# Reading a Nanobody Interface on a Bacterial MBL-Fold Metallo-Hydrolase, One Substitution at a Time

Our target is an MBL-fold metallo-hydrolase from bacteria, and the binder is a nanobody.

Target sequence: MKVRILGCGTSSGVPRIGNDWGQCDPDNPRNLRSRASIMISLGGYRLIVDTSPDMRLQLLDAGIGEVDGVIWTHEHADHTHGLDDLRQIMHLRGSAVPAYARAHVLDILKWRFTYAFAGNAGYPASVDPIELADHQWIGPIEVSALEMPHGPIKASGLIFSDGAHKIGYATDFSRFTEEMVDFFQGVDLFVIDALRRYPHPTHPHLAMTLEGLAKVGQPRAIITHMDNTMDYDDLAGELPDGVEPGYDGLEVEL

Starting nanobody sequence: EVQLVESGGGVVQPGGSLRLSCAASGSIFSLIVSAWYRQAPGKQRELVALIPSDGKIFSADSVKGRFTISRVNAKDTVYLQMNSLRPEDTALYYCYMVFLRGGTLRYYWGQGTLVTVSS

Co-folded model of the target and the binder:
Amino acid sequence: MKVRILGCGTSSGVPRIGNDWGQCDPDNPRNLRSRASIMISLGGYRLIVDTSPDMRLQLLDAGIGEVDGVIWTHEHADHTHGLDDLRQIMHLRGSAVPAYARAHVLDILKWRFTYAFAGNAGYPASVDPIELADHQWIGPIEVSALEMPHGPIKASGLIFSDGAHKIGYATDFSRFTEEMVDFFQGVDLFVIDALRRYPHPTHPHLAMTLEGLAKVGQPRAIITHMDNTMDYDDLAGELPDGVEPGYDGLEVEL
Amino acid sequence: EVQLVESGGGVVQPGGSLRLSCAASGSIFSLIVSAWYRQAPGKQRELVALIPSDGKIFSADSVKGRFTISRVNAKDTVYLQMNSLRPEDTALYYCYMVFLRGGTLRYYWGQGTLVTVSS
Repeated sequence: MKVRILGCGTSSGVPRIGNDWGQCDPDNPRNLRSRASIMISLGGYRLIVDTSPDMRLQLLDAGIGEVDGVIWTHEHADHTHGLDDLRQIMHLRGSAVPAYARAHVLDILKWRFTYAFAGNAGYPASVDPIELADHQWIGPIEVSALEMPHGPIKASGLIFSDGAHKIGYATDFSRFTEEMVDFFQGVDLFVIDALRRYPHPTHPHLAMTLEGLAKVGQPRAIITHMDNTMDYDDLAGELPDGVEPGYDGLEVEL
Repeated sequence: EVQLVESGGGVVQPGGSLRLSCAASGSIFSLIVSAWYRQAPGKQRELVALIPSDGKIFSADSVKGRFTISRVNAKDTVYLQMNSLRPEDTALYYCYMVFLRGGTLRYYWGQGTLVTVSS
């Protein structure tokens, strides 16, 4: 089972519009971060987690045209607003793209993107909405979901399994709860949010993320959803053994 | 305790066929998922084919069109029909089953059955 980091940047990306690299070295290509998303692959079956506004370029960079399904973690724009490019994936498949989310997320997206779910003016629907269960198989991939606090809303934390290995994914959470500690126990690889080094009201800062990793047994981890204060080389030099910064295009196969 | 018993492995020439079977013994549980995995020498274990509870079969790209997973009606037995065998299909083949018991999922692996494809 393989994970690809499609994007590991915060909602505004790195650099921000206006060539704002912050503390990130603009000459290091690993600091160029599109909006947060991953791809999980098993035996040629491909799931994308979140349809970021950068999804088209992320898939072109991966050399991927066909995707078997999508999972949305929550309704925020940086995780959903690439949704319109699912139309091209629908054309390549010959059918609407299966898309999984909690019921309230699907309701919000159906309201915002009615044409994608119902079709419009002779255009077929590009999205087939399916309620995300707490536990199910999506194709050959075992998927477990837990709702995490994300300010006033919830975001889904995910575990992907092939029967031999588990990959955890947790982005957009305000606190690392005891339910999250129990849920993520025994993951072999944890792709996890750390926005910046100082506290944020709706995202973990680095210290919170590292404490969460310790509580789940110090798995191998990749940091994602980083803002422009999180220079790749600086962060790599300070992270504990087995924890590394993500970069766009990073792949790990287990 | 549930035990998975694989059979049907052996030595076959390139282009030949084999049928692997896996039976669960001692089970009084609902079978949710069945799969075949394989591990070649010096390689990681990889998915070959999977049949979930809804019956939507998945086959890995490396074996698509050549291997077919099937299940005999409610007998806790899964098969892998292997056609057009190639030397690169040589591996130890593992049965994998997931059962529901008392609201809890139980995960089982077989011991493996060896398939050798050579002249």

Residues are numbered sequentially along each chain shown, not by an antibody scheme. The structures and the binding outcomes in this talk are all computed, not measured, and any of them may be mistaken.

## Y96F

We begin in CDR3, with Tyr96 of the binder replaced by phenylalanine. Note re Y96F: it is predicted to weaken affinity for the target, and by a large margin. The starting design remains the running best.

In that design, Tyr96 packs against Gly163, in a loop of the target. With Phe96, the model no longer settles on a docked position it can trust, so there is no new contact to read. The substitution removes only a hydroxyl group and keeps the aromatic ring, which suggests that the hydroxyl matters. The listed contact with Gly163 does not show how.

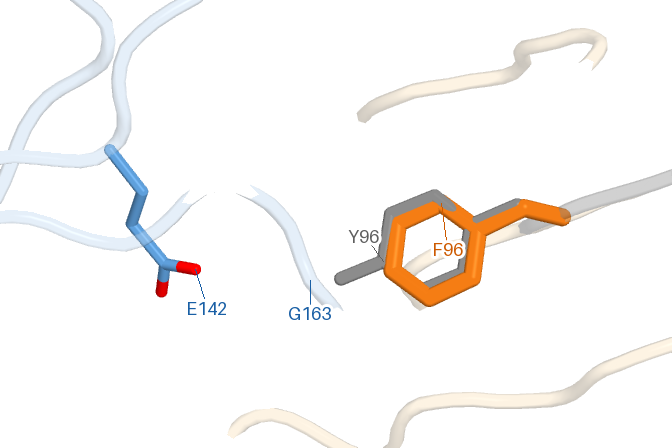
Close-up of Y96F laid onto the earlier design's pose, with the old side chain in gray, the new one in orange and target residues Glu142 and Gly163 in blue. The close-ups each come from a single predicted structure, whose polar contacts are dashed; only those that persist from model to model count as bonds in the text.

## Y107R

Still in CDR3, Tyr107 of the binder becomes arginine. Next to the running best, the Y107R variant is predicted to bind the target better. It is carried forward as the new running best.

Tyr107 hydrogen-bonds to Glu142 of the target and packs against it. Arg107 meets the same glutamate through a salt bridge. Glu142 is negatively charged and arginine is positively charged, so the attraction between opposite charges probably contributes to the gain. Nearby, the binder's Leu105 also picks up packing on the target's Trp137.

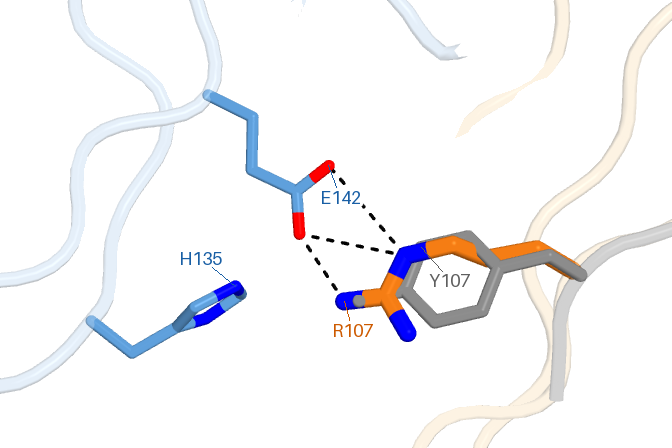
Close-up of Y107R, with target residues His135 and Glu142.

## L105S

Two positions back along CDR3, Leu105 of the binder becomes serine. Under the L105S variant, interaction with the target is predicted to be strongly disfavoured. The running best keeps its leucine.

Leu105 packs against His135 and Trp137, two neighbouring strand residues of the target. Once serine takes its place, the modelled complex loses any dependable arrangement. Serine is smaller and polar, so it likely gives up the hydrophobic contact that leucine offers to the tryptophan.

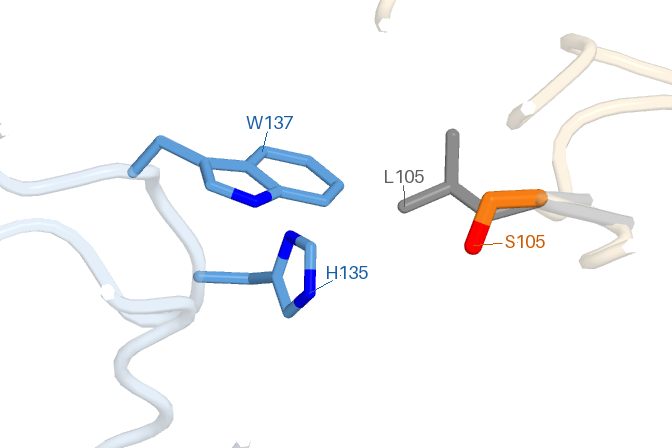
Close-up of L105S laid onto the earlier design's pose, with target residues His135 and Trp137.

## R107S

We return to position 107 of the binder, where the running best now has arginine, and put serine there. With R107S, the predicted affinity of the binder for the target falls sharply. Arg107 stays.

Arg107 holds Glu142 of the target through a salt bridge. Serine has no charge and a much shorter side chain, and the model cannot place this variant with confidence. The likeliest reading is that losing the partner for Glu142's charge is costly here.

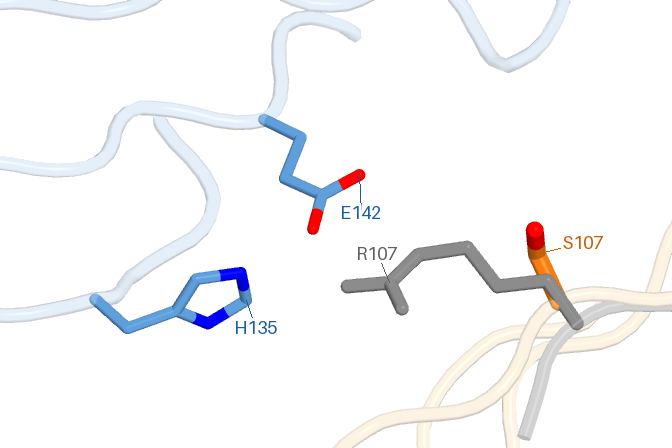
Close-up of R107S, with target residues His135 and Glu142.

## V33G

Now to CDR1, where Val33 of the binder becomes glycine. V33G, when placed in the running best, is predicted to leave binding to the target about where it was. It is not carried forward.

Val33 packs against Trp137 of the target, while Gly33 makes only marginal contact with it. The whole pose shifts as well. The binder's Tyr37 gives up its hydrogen bond to the backbone of Asp162 and packs on Gly163 instead. Gln44 gains packing on His165, and Arg45 gains a hydrogen bond to the backbone of Gly163. In exchange, Leu47 loses Leu42 and Leu50 loses Pro140. These gains and losses may roughly cancel, which would fit the level outcome.

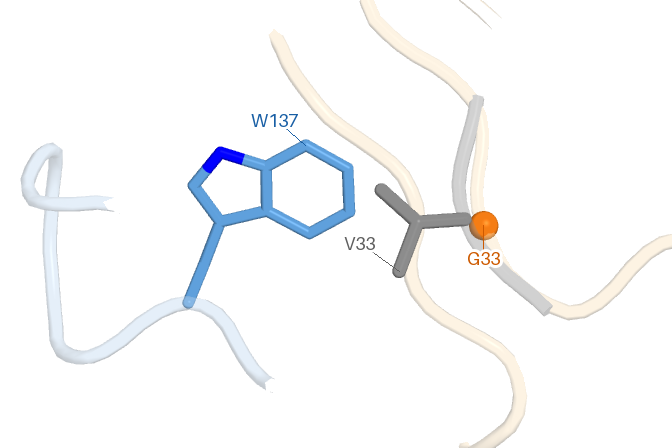
Close-up of V33G, with the old binder laid onto the new pose and target residue Trp137.

## P52F

In CDR2, Pro52 of the binder becomes phenylalanine. The P52F mutation is predicted to boost affinity for the target. It joins Arg107 in the running best.

Pro52 has no lasting contact with the target. Phe52 does, packing against Trp137. A large aromatic side chain beside a tryptophan offers hydrophobic surface that proline was not supplying, and that new contact plausibly accounts for the improvement.

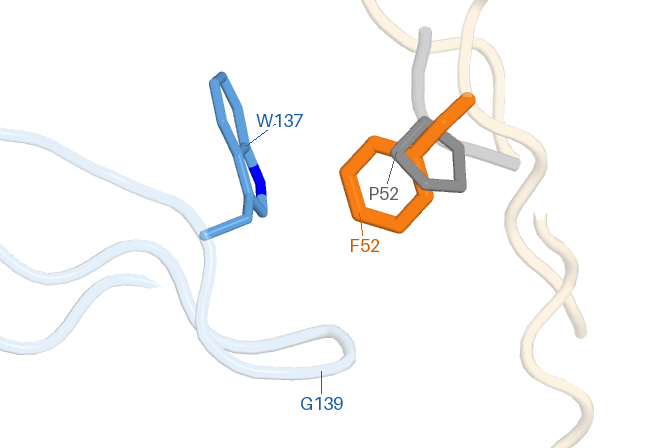
Close-up of P52F, with target residues Trp137 and Gly139.

## F52G

The same position again: Phe52 of the binder becomes glycine. Note re F52G: it is predicted to weaken affinity for the target. The running best keeps Phe52.

The packing between Phe52 and the target's Trp137 disappears, and Gly52 makes no steady contact in its place. Glycine has no side chain to cover the tryptophan, so the loss of that hydrophobic contact is a reasonable explanation. Unlike some earlier variants, this one does not lose its modelled pose.

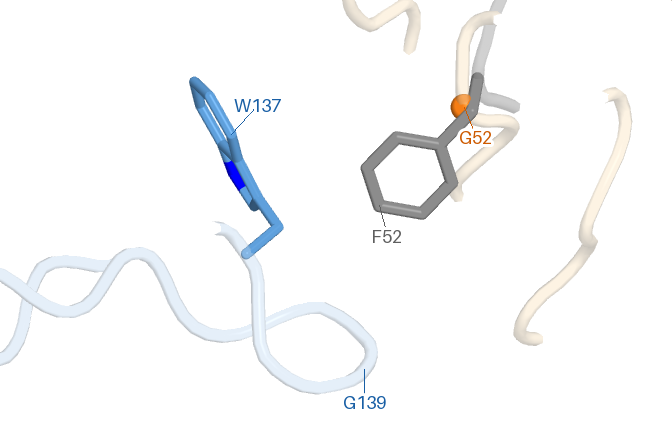
Close-up of F52G, with target residues Trp137 and Gly139.

## R107Q

Back in CDR3, Arg107 of the binder becomes glutamine. Next to the running best, the R107Q variant is predicted to bind the target far worse. Arginine is retained.

The salt bridge to Glu142 of the target goes, and the model offers no reliable placement for the variant. Glutamine is polar and fairly long, but it is uncharged. That suggests a polar group at this position is not enough by itself to replace what arginine provides opposite the glutamate.

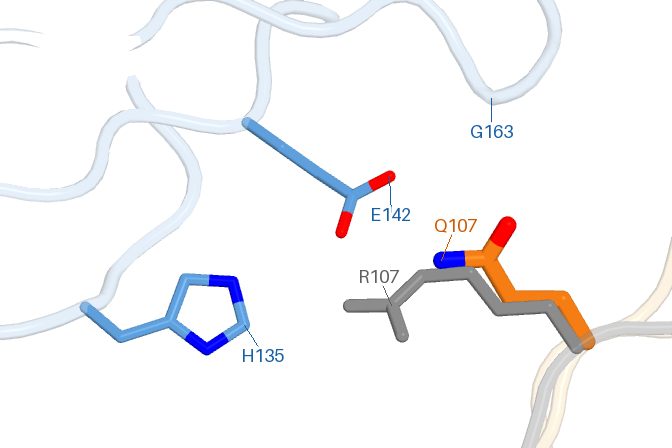
Close-up of R107Q, with target residues His135, Glu142 and Gly163.

## F58V

In CDR2, Phe58 of the binder becomes valine. Under the F58V variant, interaction with the target is predicted to be strongly disfavoured. Phe58 remains in the running best.

Phe58 packs against three target residues at once: Gly43, Tyr45 and Pro140. With valine there, no docked arrangement can be relied on. Valine is also hydrophobic, but it is smaller and has no aromatic ring, so it probably cannot cover the same surface. Hydrophobicity alone does not seem to satisfy this position.

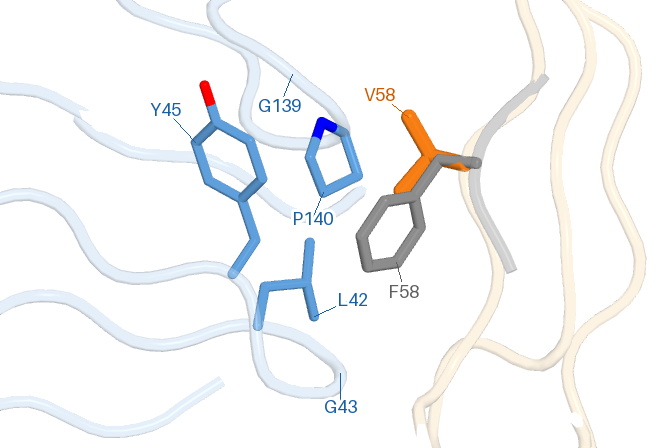
Close-up of F58V laid onto the earlier design's pose, with target residues Leu42, Gly43, Tyr45, Gly139 and Pro140.

## V33L

In CDR1, Val33 of the binder becomes leucine. With V33L, the predicted affinity of the binder for the target stays about where it was. The running best keeps valine.

Val33 packs on Trp137 of the target, and Leu33 does the same. The neighbouring Ile32 of the binder gains packing on that tryptophan too. Leucine and valine are both aliphatic, which fits the similar outcome, and the extra contact from Ile32 brings no visible benefit.

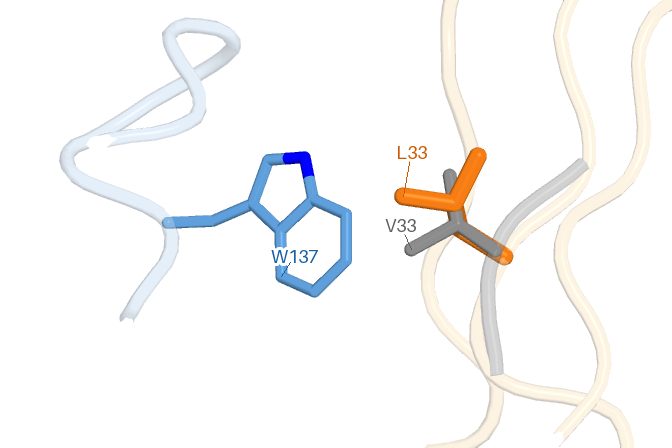
Close-up of V33L, with target residue Trp137.

## V33W

Position 33 of the binder once more, this time with tryptophan in place of valine. V33W, when placed in the running best, is predicted to shift binding to the target very unfavorably. Val33 stays.

The contact between Val33 and the target's Trp137 has no trustworthy successor, because the model finds no convincing pose. Tryptophan is far bulkier than valine, and the likely problem is room. Glycine and leucine are both tolerated here, so size seems to matter mainly at the large end.

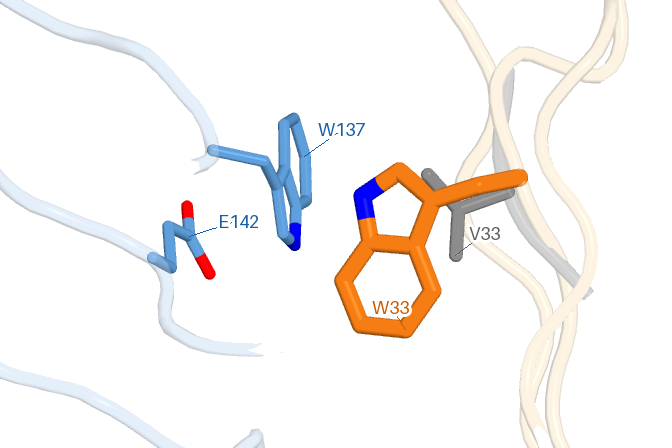
Close-up of V33W laid onto the earlier design's pose, with target residues Trp137 and Glu142.

## L105W

In CDR3, Leu105 of the binder becomes tryptophan. The L105W mutation is predicted to compromise affinity for the target. Leucine stays in the running best.

Leu105 packs on Trp137 of the target. Trp105 reaches more of the target, packing against His135, Gln136, Trp137 and Glu142, and still the outcome is worse. The contacts do not explain this. The larger side chain may carry a cost that a list of neighbours cannot show.

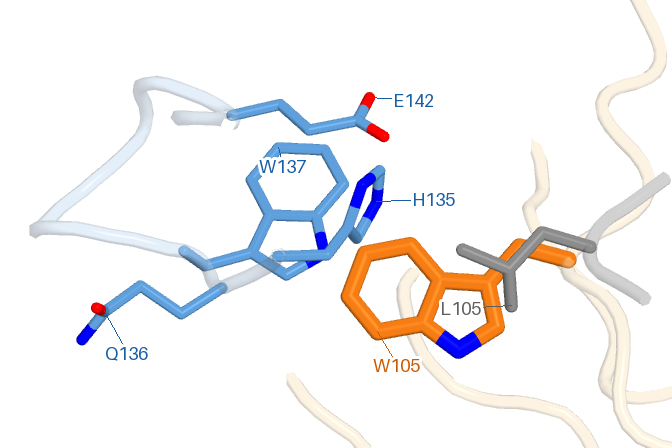
Close-up of L105W, with target residues His135, Gln136, Trp137 and Glu142.

## L50F

In CDR2, Leu50 of the binder becomes phenylalanine. Note re L50F: it is predicted to leave affinity for the target much as it is. Leu50 is kept.

Leu50 packs on Pro140 of the target. Phe50 keeps that contact and adds Trp137, while the binder's Phe52 gains packing on Gly139. Both residues at position 50 are hydrophobic, which fits the preserved binding, but the added contacts yield no predicted gain.

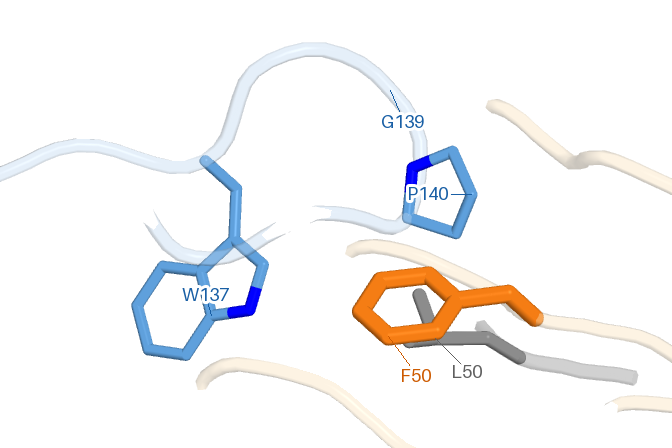
Close-up of L50F, with target residues Trp137, Gly139 and Pro140.

## L50M

The same CDR2 residue, Leu50 of the binder, now becomes methionine. Next to the running best, the L50M variant is predicted to bind the target better. It is carried forward, alongside Arg107 and Phe52.

Leu50 packs on Pro140 of the target, and so does Met50. Methionine preserves the hydrophobic character of the position, but the contacts are the same before and after, so they do not tell us where the improvement comes from.

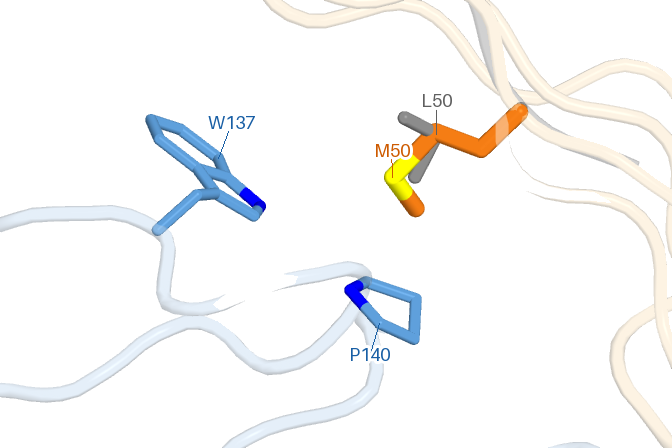
Close-up of L50M, with target residues Trp137 and Pro140.

## R107H

In CDR3, Arg107 of the binder becomes histidine. Under the R107H variant, interaction with the target is predicted to be essentially unaffected. Arginine remains in the running best.

The salt bridge to Glu142 of the target gives way to a hydrogen bond and packing against the same residue. Elsewhere, the binder's Ile32 gains packing on Trp137. Histidine is both polar and aromatic, so it can engage the glutamate in two ways, which may make up for the lost salt bridge.

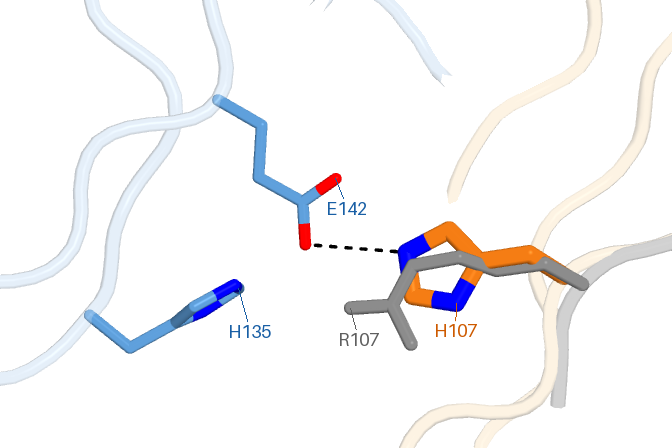
Close-up of R107H, with target residues His135 and Glu142.

## F52I

In CDR2, Phe52 of the binder becomes isoleucine. With F52I, the predicted affinity of the binder for the target falls. Phe52 is kept.

Phe52 packs on Trp137 of the target. Ile52 still does, and adds Gly139, so a simple tally of neighbours would not foresee the loss. Isoleucine lacks an aromatic ring, and the ring may be what suits this place beside the tryptophan.

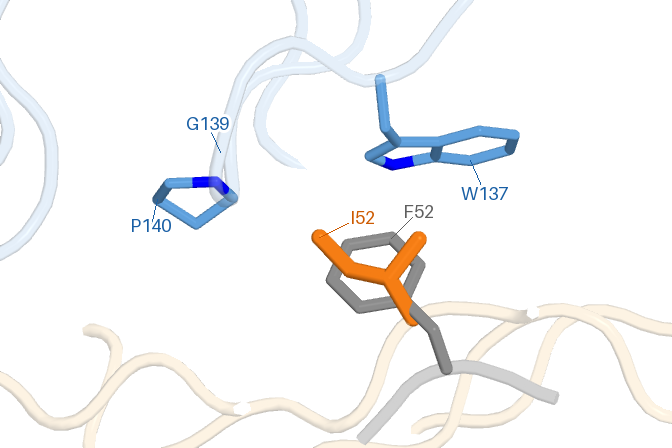
Close-up of F52I, with target residues Trp137, Gly139 and Pro140.

## L105V

In CDR3, Leu105 of the binder becomes valine. L105V, when placed in the running best, is predicted to leave binding to the target about where it was. The running best does not change.

Leu105 packs on Trp137 of the target, whereas Val105 has only a slight contact with His135. Meanwhile, Ile32 of the binder gains packing on Trp137. That replacement contact, together with valine's hydrophobic character, may be why the shorter side chain is tolerated.

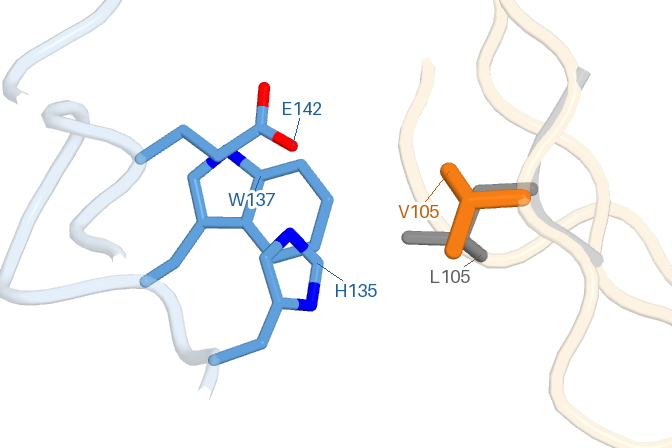
Close-up of L105V, with target residues His135, Trp137 and Glu142.

## The final design

The overall best is the design carrying Y107R, P52F and L50M together. It is predicted to bind far better than the starting nanobody, and its modelled interface is confident.

Final nanobody sequence: EVQLVESGGGVVQPGGSLRLSCAASGSIFSLIVSAWYRQAPGKQRELVAMIFSDGKIFSADSVKGRFTISRVNAKDTVYLQMNSLRPEDTALYYCYMVFLRGGTLRRYWGQGTLVTVSS

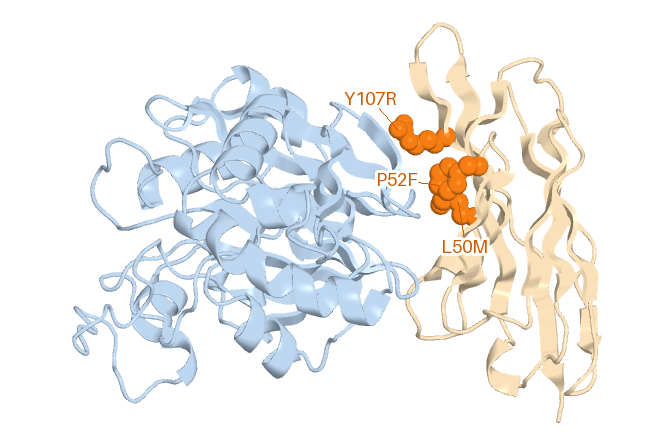
The whole final complex, with the target in pale blue, the binder in pale orange and the side chains that differ from the start as orange spheres.

## What this target wants from a binder

The predictions favor a binder that covers the target's Trp137 with hydrophobic side chains and answers the charge of Glu142. At position 52, phenylalanine is preferred: proline, glycine and isoleucine all do worse. At position 107, arginine is a strong choice and histidine is comparable. Tyrosine is workable but weaker, while serine and glutamine are best avoided.

Position 105 favors a mid-sized hydrophobic residue, leucine or valine; serine is very costly and tryptophan unhelpful. Position 33 accepts glycine, valine or leucine, but not tryptophan. At position 50, beside Pro140, leucine and phenylalanine are about equal and methionine is better, for reasons the contacts leave open.

Two aromatic positions look worth protecting: Phe58, which valine cannot replace, and Tyr96, where even phenylalanine is predicted to fail. Each was tested with only one substitution, so those lessons are narrower. Finally, more contacts do not guarantee stronger predicted binding: L105W and F52I both add neighbours and still lose ground.